# Mutating a nanobody against a Pseudacidovorax alanine acetyltransferase

The target is a Pseudacidovorax protein annotated as an alanine acetyltransferase, and the sequence used may be a single domain of it. Its site consists mostly of loops, with some strand and helix, and mixes hydrophobic and aromatic side chains with acidic ones.

Target sequence: MHLEGSCHCGRVRFSVESTEPVPFMRCYCSICRKTAGTGGYAINLGADKRTFTLHSGQDDLRVYRAMLDGKESSGQRHFCGHCGTALWLYDDSWPELIHPHAGAIDTPLPVPPDHVHMMLDSKAPWVQVEGQPDDARFEHYPQESLAQWHRRHGL

Starting nanobody (VHH): EVQLLESGGGLVQAGDSLRLSCAASGRTISTYPMGWFRQAPGKEREFVAAISLSGINTYYADSVKGRFTISRDNAKNTVYLQMNSLKPEDTAIYYCAASYLFFPGFSPSEEFYKYWGQGTQVTVSS

Here is the predicted structure of the unmutated complex.
């Protein structure tokens, strides 16, 4: 599925390819909630980075990387420096993936049959997790290394 | 949805090699991160290997690193596990698993895998 997106002021315009259905990932972490979420979470779409094209607005783009435990995180949150629109999340730890925010997509998006809900441990207390019973629900983001996983399980 | 079928298991001797195949049907797996897990008798299922969408990035449990190689052929809708220098400790049922569409990240935790095969038995005699 071909997706076209833009910021509200129209300076930044981009396109990218995804699947049918387009995968919707709701992230409830404080970073996503504050940078791209108006209802207590951000909706991050799954898309193919290799097909990503920036059509305009390169000079208006800004990148935010959150500080976690005094270290700059690998997540690159792109937004329009003129109008503030959150546009996409990219992490070079997974160079094949890019995550446009659903709110930045101008192409009509079909309602997906289910969602993936992530970072529920970080959800604000006033936010309700709404969706289908068989939606996937995760307490954490899957960026745990095998070494970290072994340490957490006492191996 | 996605249906996974493992094959290539069997009885071998220590030091032998086997190649497992995981044939997918229902949807193309080119947009799914894929993994292999195994369950030995009386133990919990454990992570073996994972591979990214294009096959560029691979990840291995420490116990198999250097001996096992995960690969994928997206044109054939198939994932492989090449198992070399097999040991009796490798005796298990091996499961192929698919994550979620364009799912971010590598994970050794089975909770991040949506579709599972029925498994294929690998037995390594001393």
């Amino acid at each position: 599925m071909h997706l076209e997106g833009s910021c509200h002021c129209g300076r930044v315009r981009f396109s990218v390819e995804s699947t049918e259905p387009v995968p919707f990932m709701r992230c409830y972490c404080s970073i996503c909630r504050k940078t791209a979420g108006t209802g207590g979470y951000a909706i991050n779409l799954g898309a193919d980075k290799r097909t990503f094209t920036l059509h305009s607005g390169q000079d208006d783009l800004r990148v935010y990387r959150a500080m976690l435990d005094g270290k700059e995180s690998s997540g690159q949150r792109h937004f329009c420096g003129h109008c503030g629109t959150a546009l996409w999340l990219y992490d070079d730890s997974w160079p094949e993936l890019i995550h446009p925010h659903a709110g930045a997509i101008d192409t009509p998006l079909p309602v997906p049959p289910d969602h993936v809900h992530m970072m529920l441990d970080s959800k604000a207390p006033w936010v309700q997790v709404e969706g289908q019973p068989d939606d996937a629900r995760f307490e954490h983001y899957p960026q745990e290394s095998l070494a970290q996983w072994h340490r957490r399980h006492g191996l | 949805e996605v249906q996974l079928l493992e094959s290539g298991g069997g009885l071998v001797q220590a030091g032998d090699s086997l190649r497992l195949s995981c044939a997918a049907s229902g949807r193309t797996i080119s947009t799914y991160p894929m993994g292999w897990f195994r369950q030995a008798p009386g133990k919990e299922r454990e992570f073996v290997a994972a591979i990214s969408l294009s096959g560029i990035n691979t990840y291995y449990a420490d116990s198999v690193k250097g001996r096992f190689t995960i690969s994928r052929d997206n044109a054939k809708n198939t994932v492989y596990l090449q198992m070399n220098s097999l040991k009796p400790e490798d005796t298990a049922i091996y499961y192929c698993a698919a994550s979620y569409l364009f799912f971010p990240g590598f994970s050794p935790s089975e909770e991040f895998y949506k579709y599972w095969g029925q498994g294929t038995q690998v037995t390594v005699s001393s």

Residues are numbered sequentially along each chain, without an antibody numbering scheme. In the starting design, the binder's CDR3 makes most of the hydrophobic contacts, CDR2 hydrogen-bonds to target Glu96, and CDR1 touches target Thr19. All structures and effects described here come from computation, and none has been measured. Each mutant is made from, and compared with, the best design so far, initially the starting nanobody.

## 1. E111L

The predicted effect of E111L is strongly negative. Binder Glu111, in CDR3, lies against target Phe138. Leucine might seem a natural partner for that ring, yet the mutant cannot be placed reliably on the target, which the original contact does not explain.

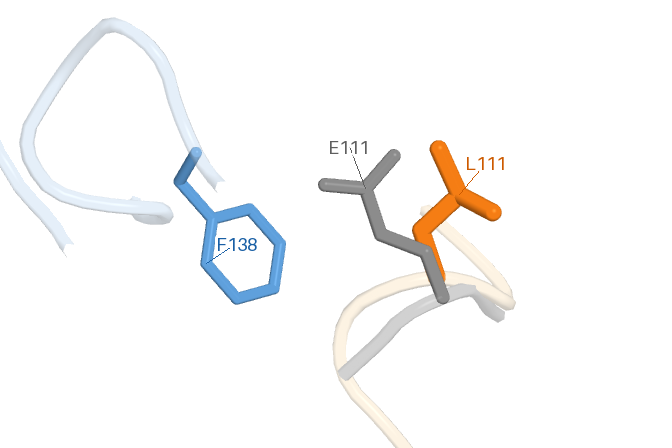
E111L beside target Phe138, with the old side chain gray, the new one orange and target residues blue. Each close-up shows one of several predicted models, with close polar atoms joined by dashes; the text goes by what most predictions agree on, which may be fewer bonds.

## 2. P104S

P104S gives a much poorer predicted binder. The CDR3 proline rests against target Met25, His99 and Tyr141, whereas the serine mutant has no dependable binding geometry. Serine offers less nonpolar surface and frees the backbone, and either change could unsettle the loop.

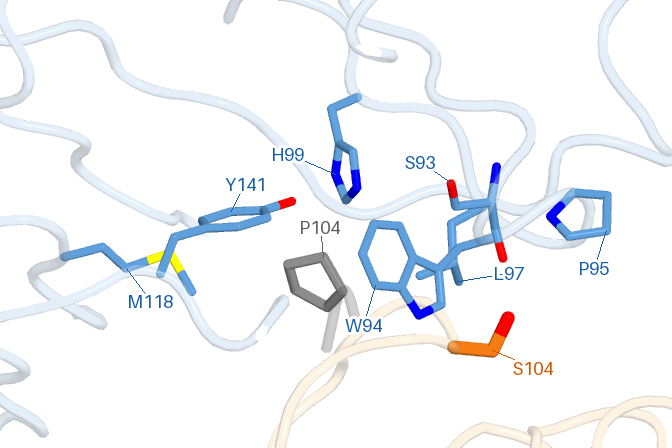
P104S, overlaid on the earlier design's pose, near target Trp94, His99, Met118 and Tyr141.

## 3. F102H/S109R

Together, F102H and S109R have a large negative predicted effect. Binder Phe102 sits among target Ser18, Thr19, Pro23, Gly46, Ala47, Asp48 and Leu97, while Ser109, also in CDR3, makes no consistent contact. The mutant's placement is uncertain. A smaller, more polar ring may suit this pocket badly, but the arginine could also contribute.

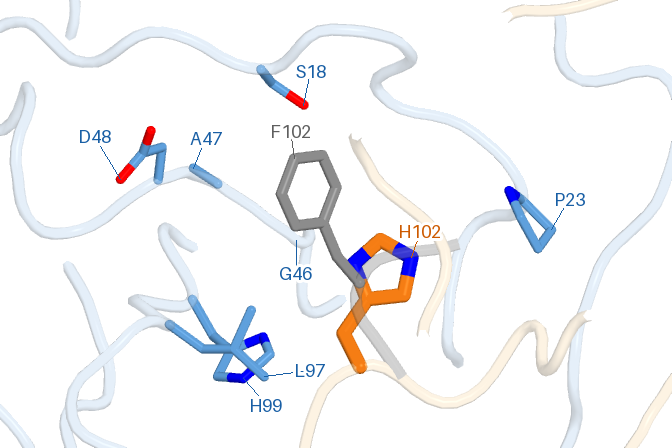
F102H among target Ser18, Pro23, Gly46, Ala47, Asp48 and Leu97.

## 4. S54W/F102G

The S54W/F102G mutant is a far poorer predicted binder, with no reliable modelled complex. One mutation removes the CDR2 hydroxyl that hydrogen-bonds to target Glu96, and the other strips the ring from the pocket by target Pro23 and Leu97. An emptied pocket is a plausible cause, although the two effects cannot be separated.

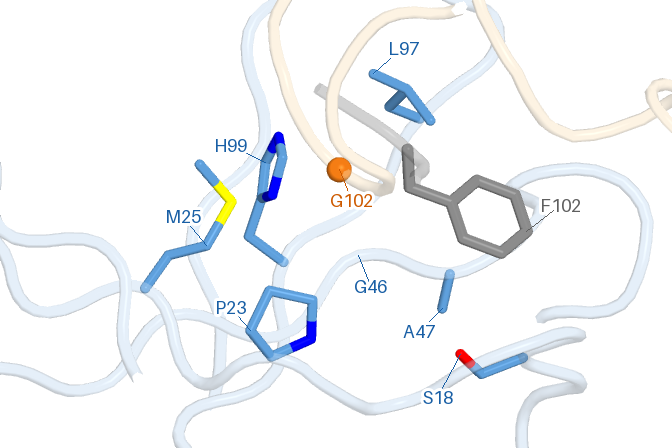
F102G with target Ser18, Pro23, Gly46, Ala47 and Leu97.

## 5. L101F

For L101F, the predicted effect is sharply negative. Binder Leu101, in CDR3, touches target Pro23, and with phenylalanine the nanobody finds no convincing position. Aromatic rings often stack well on proline, but there may be too little room for one here.

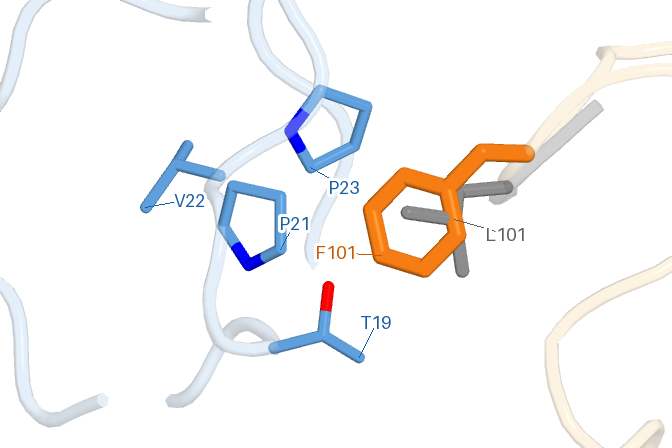
L101F near target Thr19, Pro21, Val22 and Pro23.

## 6. S54L

S54L yields a better predicted binder and becomes the best design so far. Binder Ser54 bonds to target Glu96 through both side chain and backbone. Leucine keeps the backbone hydrogen bond and lies against target Arg50 and Glu96, probably using the nonpolar stems of these charged residues.

Elsewhere, binder Ile56 gains a backbone hydrogen bond to Glu96, and binder Tyr59 and Asp62 reach target His150 and His153, respectively. The added contacts appear to outweigh the lost hydroxyl.

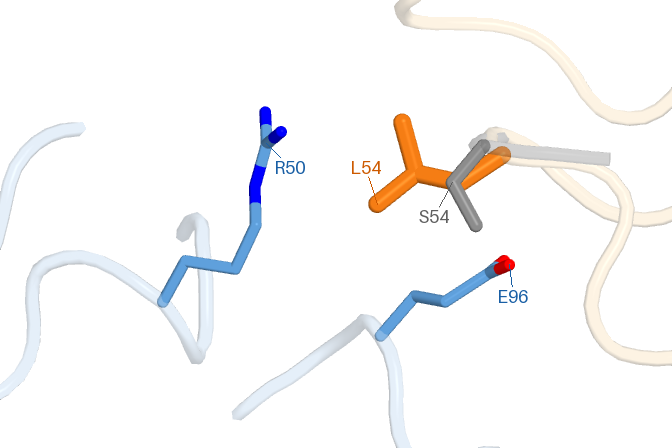
S54L beside target Arg50 and Glu96.

## 7. L101V

The predicted effect of L101V is heavily negative. In the best design so far, binder Leu101 meets target Thr19 and Pro23, but the valine mutant has no trustworthy placement. Since both a larger and a smaller hydrophobic residue fare badly, the position seems to depend on leucine's particular length and shape.

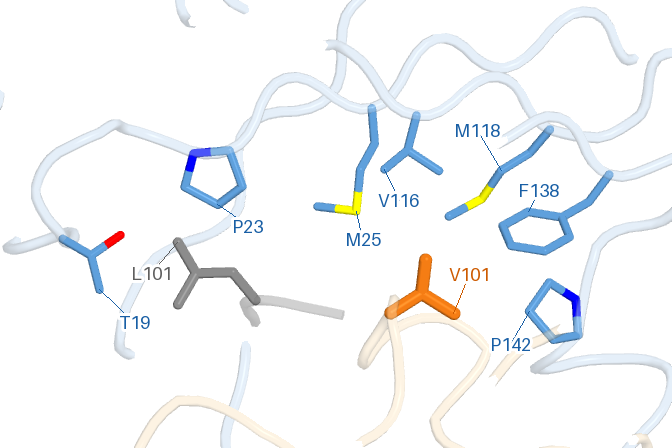
L101V, superimposed on the earlier design's pose, with target Thr19, Pro23, Met25 and Val116.

## 8. L53W

L53W leaves predicted binding essentially unchanged and is not carried forward. Like the CDR2 leucine it replaces, tryptophan contacts target Glu96 and Leu97, and it also reaches Asp48. However, this position's backbone hydrogen bond to Glu96 disappears, as do the contacts of binder Tyr59 with target Leu146 and His150, and of binder Asp62 with target His153. Gains and losses may roughly cancel.

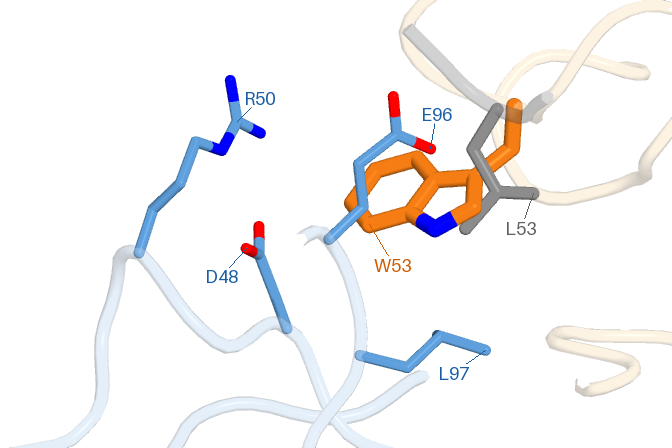
L53W with target Asp48, Arg50, Glu96 and Leu97.

## 9. L53W/P108G

Combining L53W with P108G has a positive predicted effect, and this mutant, which retains S54L, becomes the best design so far. Binder Trp53 again lies against target Asp48, Glu96 and Leu97. In CDR3, Pro108 touches target Trp149, whereas glycine has no lasting partner, and the contacts with target His150 and His153 are also lost.

Because L53W alone is neutral, the gain points to P108G, at least alongside the tryptophan. The contacts do not explain it, though a more flexible CDR3 might settle more easily.

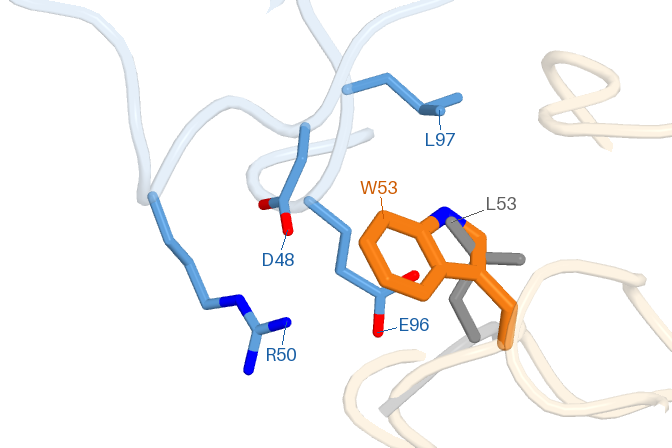
L53W in the double mutant, beside target Asp48, Arg50, Glu96 and Leu97.

## 10. F102I

With F102I, the nanobody is a much poorer predicted binder and has no well-defined position on the target. This mutation tests binder Phe102 alone. Isoleucine remains hydrophobic, but its branched shape presumably cannot replace a flat ring lying among target Pro23, Gly46, Ala47 and Leu97.

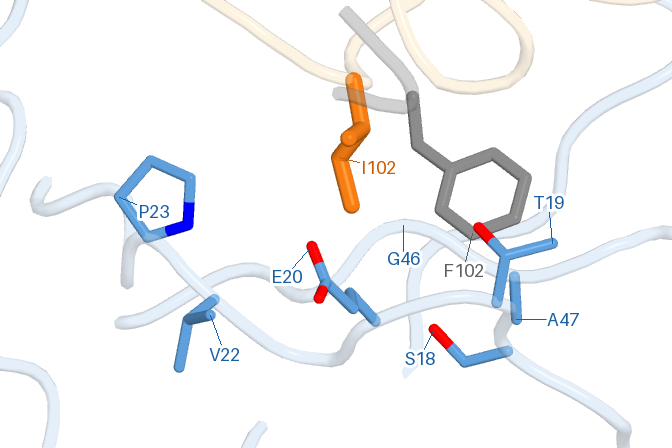
F102I among target Ser18, Thr19, Pro23, Gly46 and Ala47.

## 11. L54Y

The predicted effect of L54Y is strongly negative. Tyrosine preserves leucine's contacts with target Arg50 and Glu96, including the backbone hydrogen bond, and adds hydrogen bonds to Asp48 and Arg50. In CDR3, however, binder Phe103 loses target Met118 and binder Phe112 loses target His140. Accommodating the larger ring may shift the nanobody, so that local bonds come at the expense of distant packing.

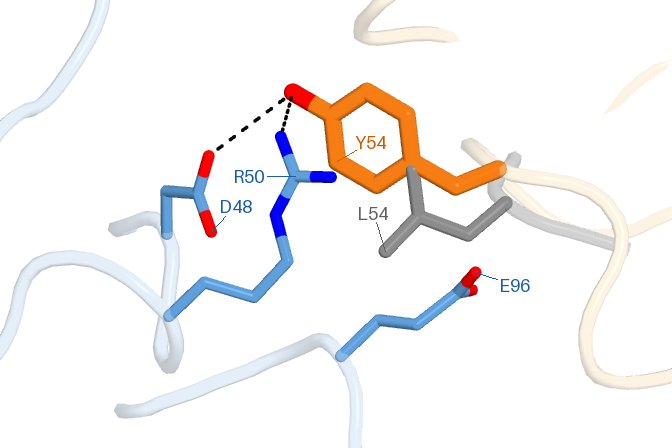
L54Y with target Asp48, Arg50 and Glu96.

## 12. Y59F/G105T

Y59F/G105T produces a far poorer predicted binder whose placement is unresolved. Binder Tyr59, in CDR2, rests on target Trp94 and Ser145, while Gly105, in CDR3, only grazes target Trp94, Pro142 and Gln143. The lost hydroxyl could matter, or threonine could crowd or strain the loop; this pair cannot distinguish them.

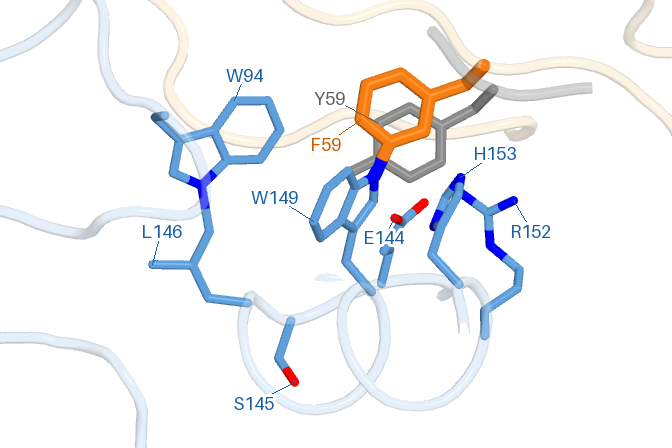
Y59F near target Trp94, Ser145, Leu146 and Trp149.

## 13. Y59R/Y100W

A large negative predicted effect follows from Y59R/Y100W, and no reliable complex emerges. Arginine puts a flexible, charged chain where binder Tyr59 meets target Trp94 and Ser145. Tryptophan enlarges the CDR3 ring that lies on target Ala136 and Phe138. Either could disrupt the fit.

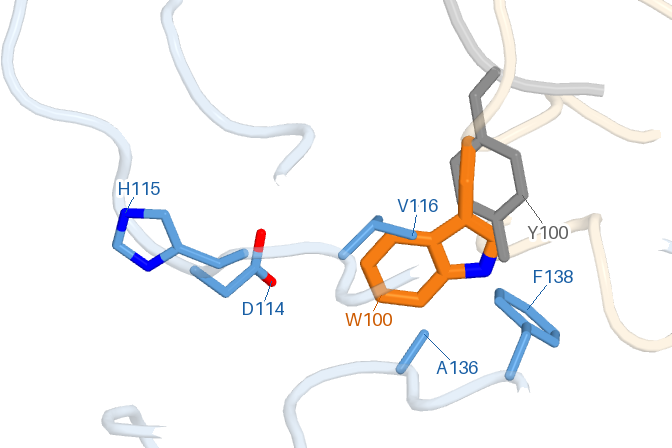
Y100W beside target Val116, Ala136 and Phe138.

## 14. R27K/W53R

The R27K/W53R mutant is a much poorer predicted binder, without a credible binding geometry. Binder Arg27, in CDR1, merely brushes target Glu20 and Pro21, and lysine conserves its charge. Suspicion therefore falls on the loss of Trp53, although neither mutation is tested alone. Arginine could in principle pair with target Asp48 or Glu96, but may cover Leu97 less well than leucine or tryptophan does.

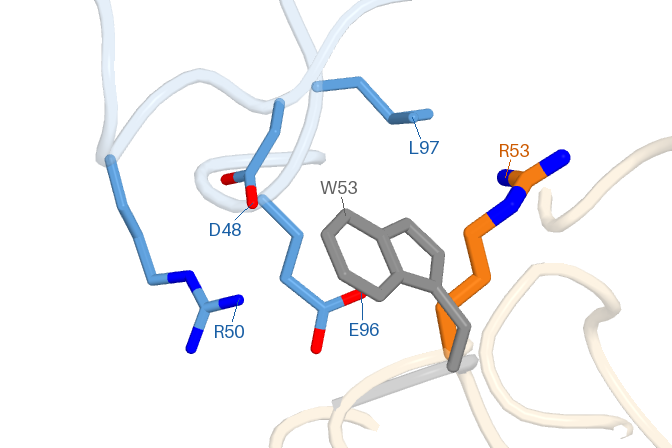
W53R, overlaid on the earlier design's pose, with target Asp48, Arg50, Glu96 and Leu97.

## 15. F102T

For F102T, the predicted effect is again strongly negative. Small, polar threonine replaces the ring that spans target Pro23, Ala47, Leu97 and their neighbours, and the nanobody's position becomes uncertain. As with isoleucine, the likely problem is a poorly filled pocket.

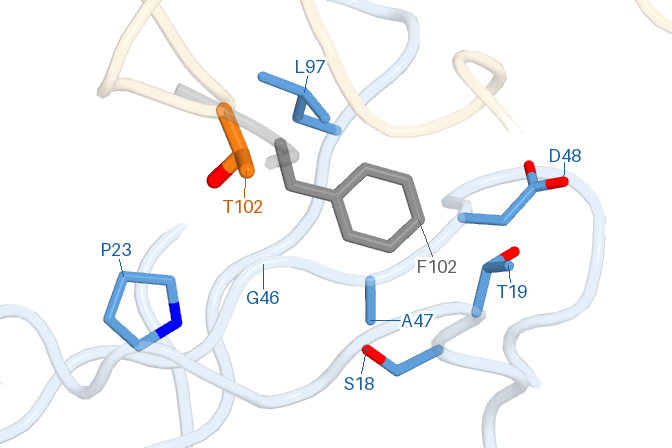
F102T among target Ser18, Thr19, Pro23, Ala47, Asp48 and Leu97.

## 16. G105Y/G108P

G105Y/G108P makes a far poorer predicted binder. Tyrosine turns glycine's glancing contacts into packing against target Trp94, Tyr141 and Pro142, while position 108 lacks a stable partner as either glycine or proline. Binder Pro104 gains a backbone hydrogen bond to target Trp94. Binder Phe103 gains target Met25 but loses Phe138, and binder Phe112 loses target His140.

These shifts suggest that CDR3 is reseated less favorably. The bulky tyrosine and the reversal of P108G could both contribute.

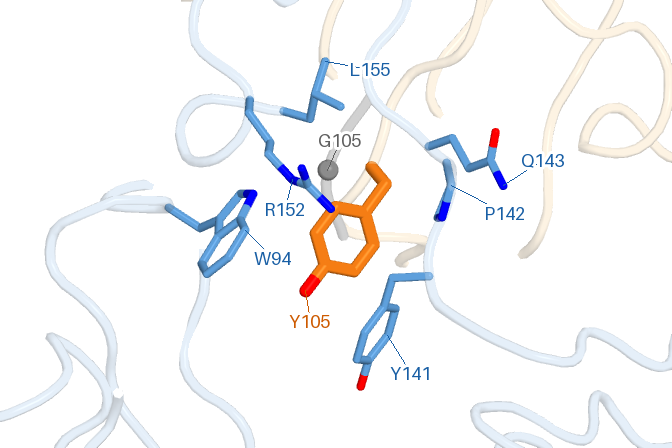
G105Y near target Trp94, Tyr141, Pro142 and Gln143.

## The final design and what the target favors

The best design overall is L53W/S54L/P108G, from mutant 9. It is a much better predicted binder than the starting nanobody, although its modelled interface carries only moderate confidence.

Final sequence: EVQLLESGGGLVQAGDSLRLSCAASGRTISTYPMGWFRQAPGKEREFVAAISWLGINTYYADSVKGRFTISRDNAKNTVYLQMNSLKPEDTAIYYCAASYLFFPGFSGSEEFYKYWGQGTQVTVSS

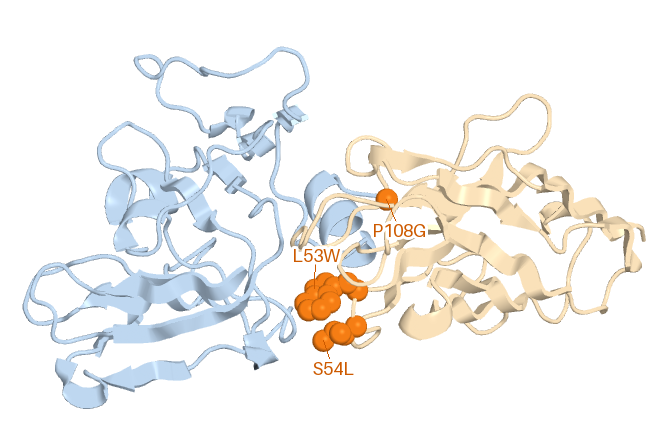
The final complex, with the target pale blue, the binder pale orange and the side chains that differ from the start as orange spheres.

The predictions favor a closely fitted, hydrophobic CDR3. Binder position 102 prefers phenylalanine in the pocket by target Pro23, Ala47 and Leu97. Position 101 prefers leucine against Pro23, and position 104 prefers proline against Met25, His99, Met118 and Tyr141. Binder Tyr100, Phe103, Glu111 and Phe112 gather around target Phe138, where glutamate at 111 does much better than leucine. Glycine is favored at 108 alongside Trp53 and, more tentatively, at 105.

In CDR2, the predictions favor hydrogen bonds to target Glu96, from the Ser52 side chain and the backbone of residues 54 to 56, with nonpolar side chains alongside. Leucine is the best residue tried at 54, and leucine or tryptophan serves at 53. Binder Tyr59, against target Trp94, appears worth keeping, though it is only changed in double mutants.

The predictions argue against replacing Phe102 with smaller residues, resizing Leu101, or introducing tyrosine at 54. Extra local contacts are no guarantee of better predicted binding, particularly when Phe103 and Phe112 lose part of their packing on the target.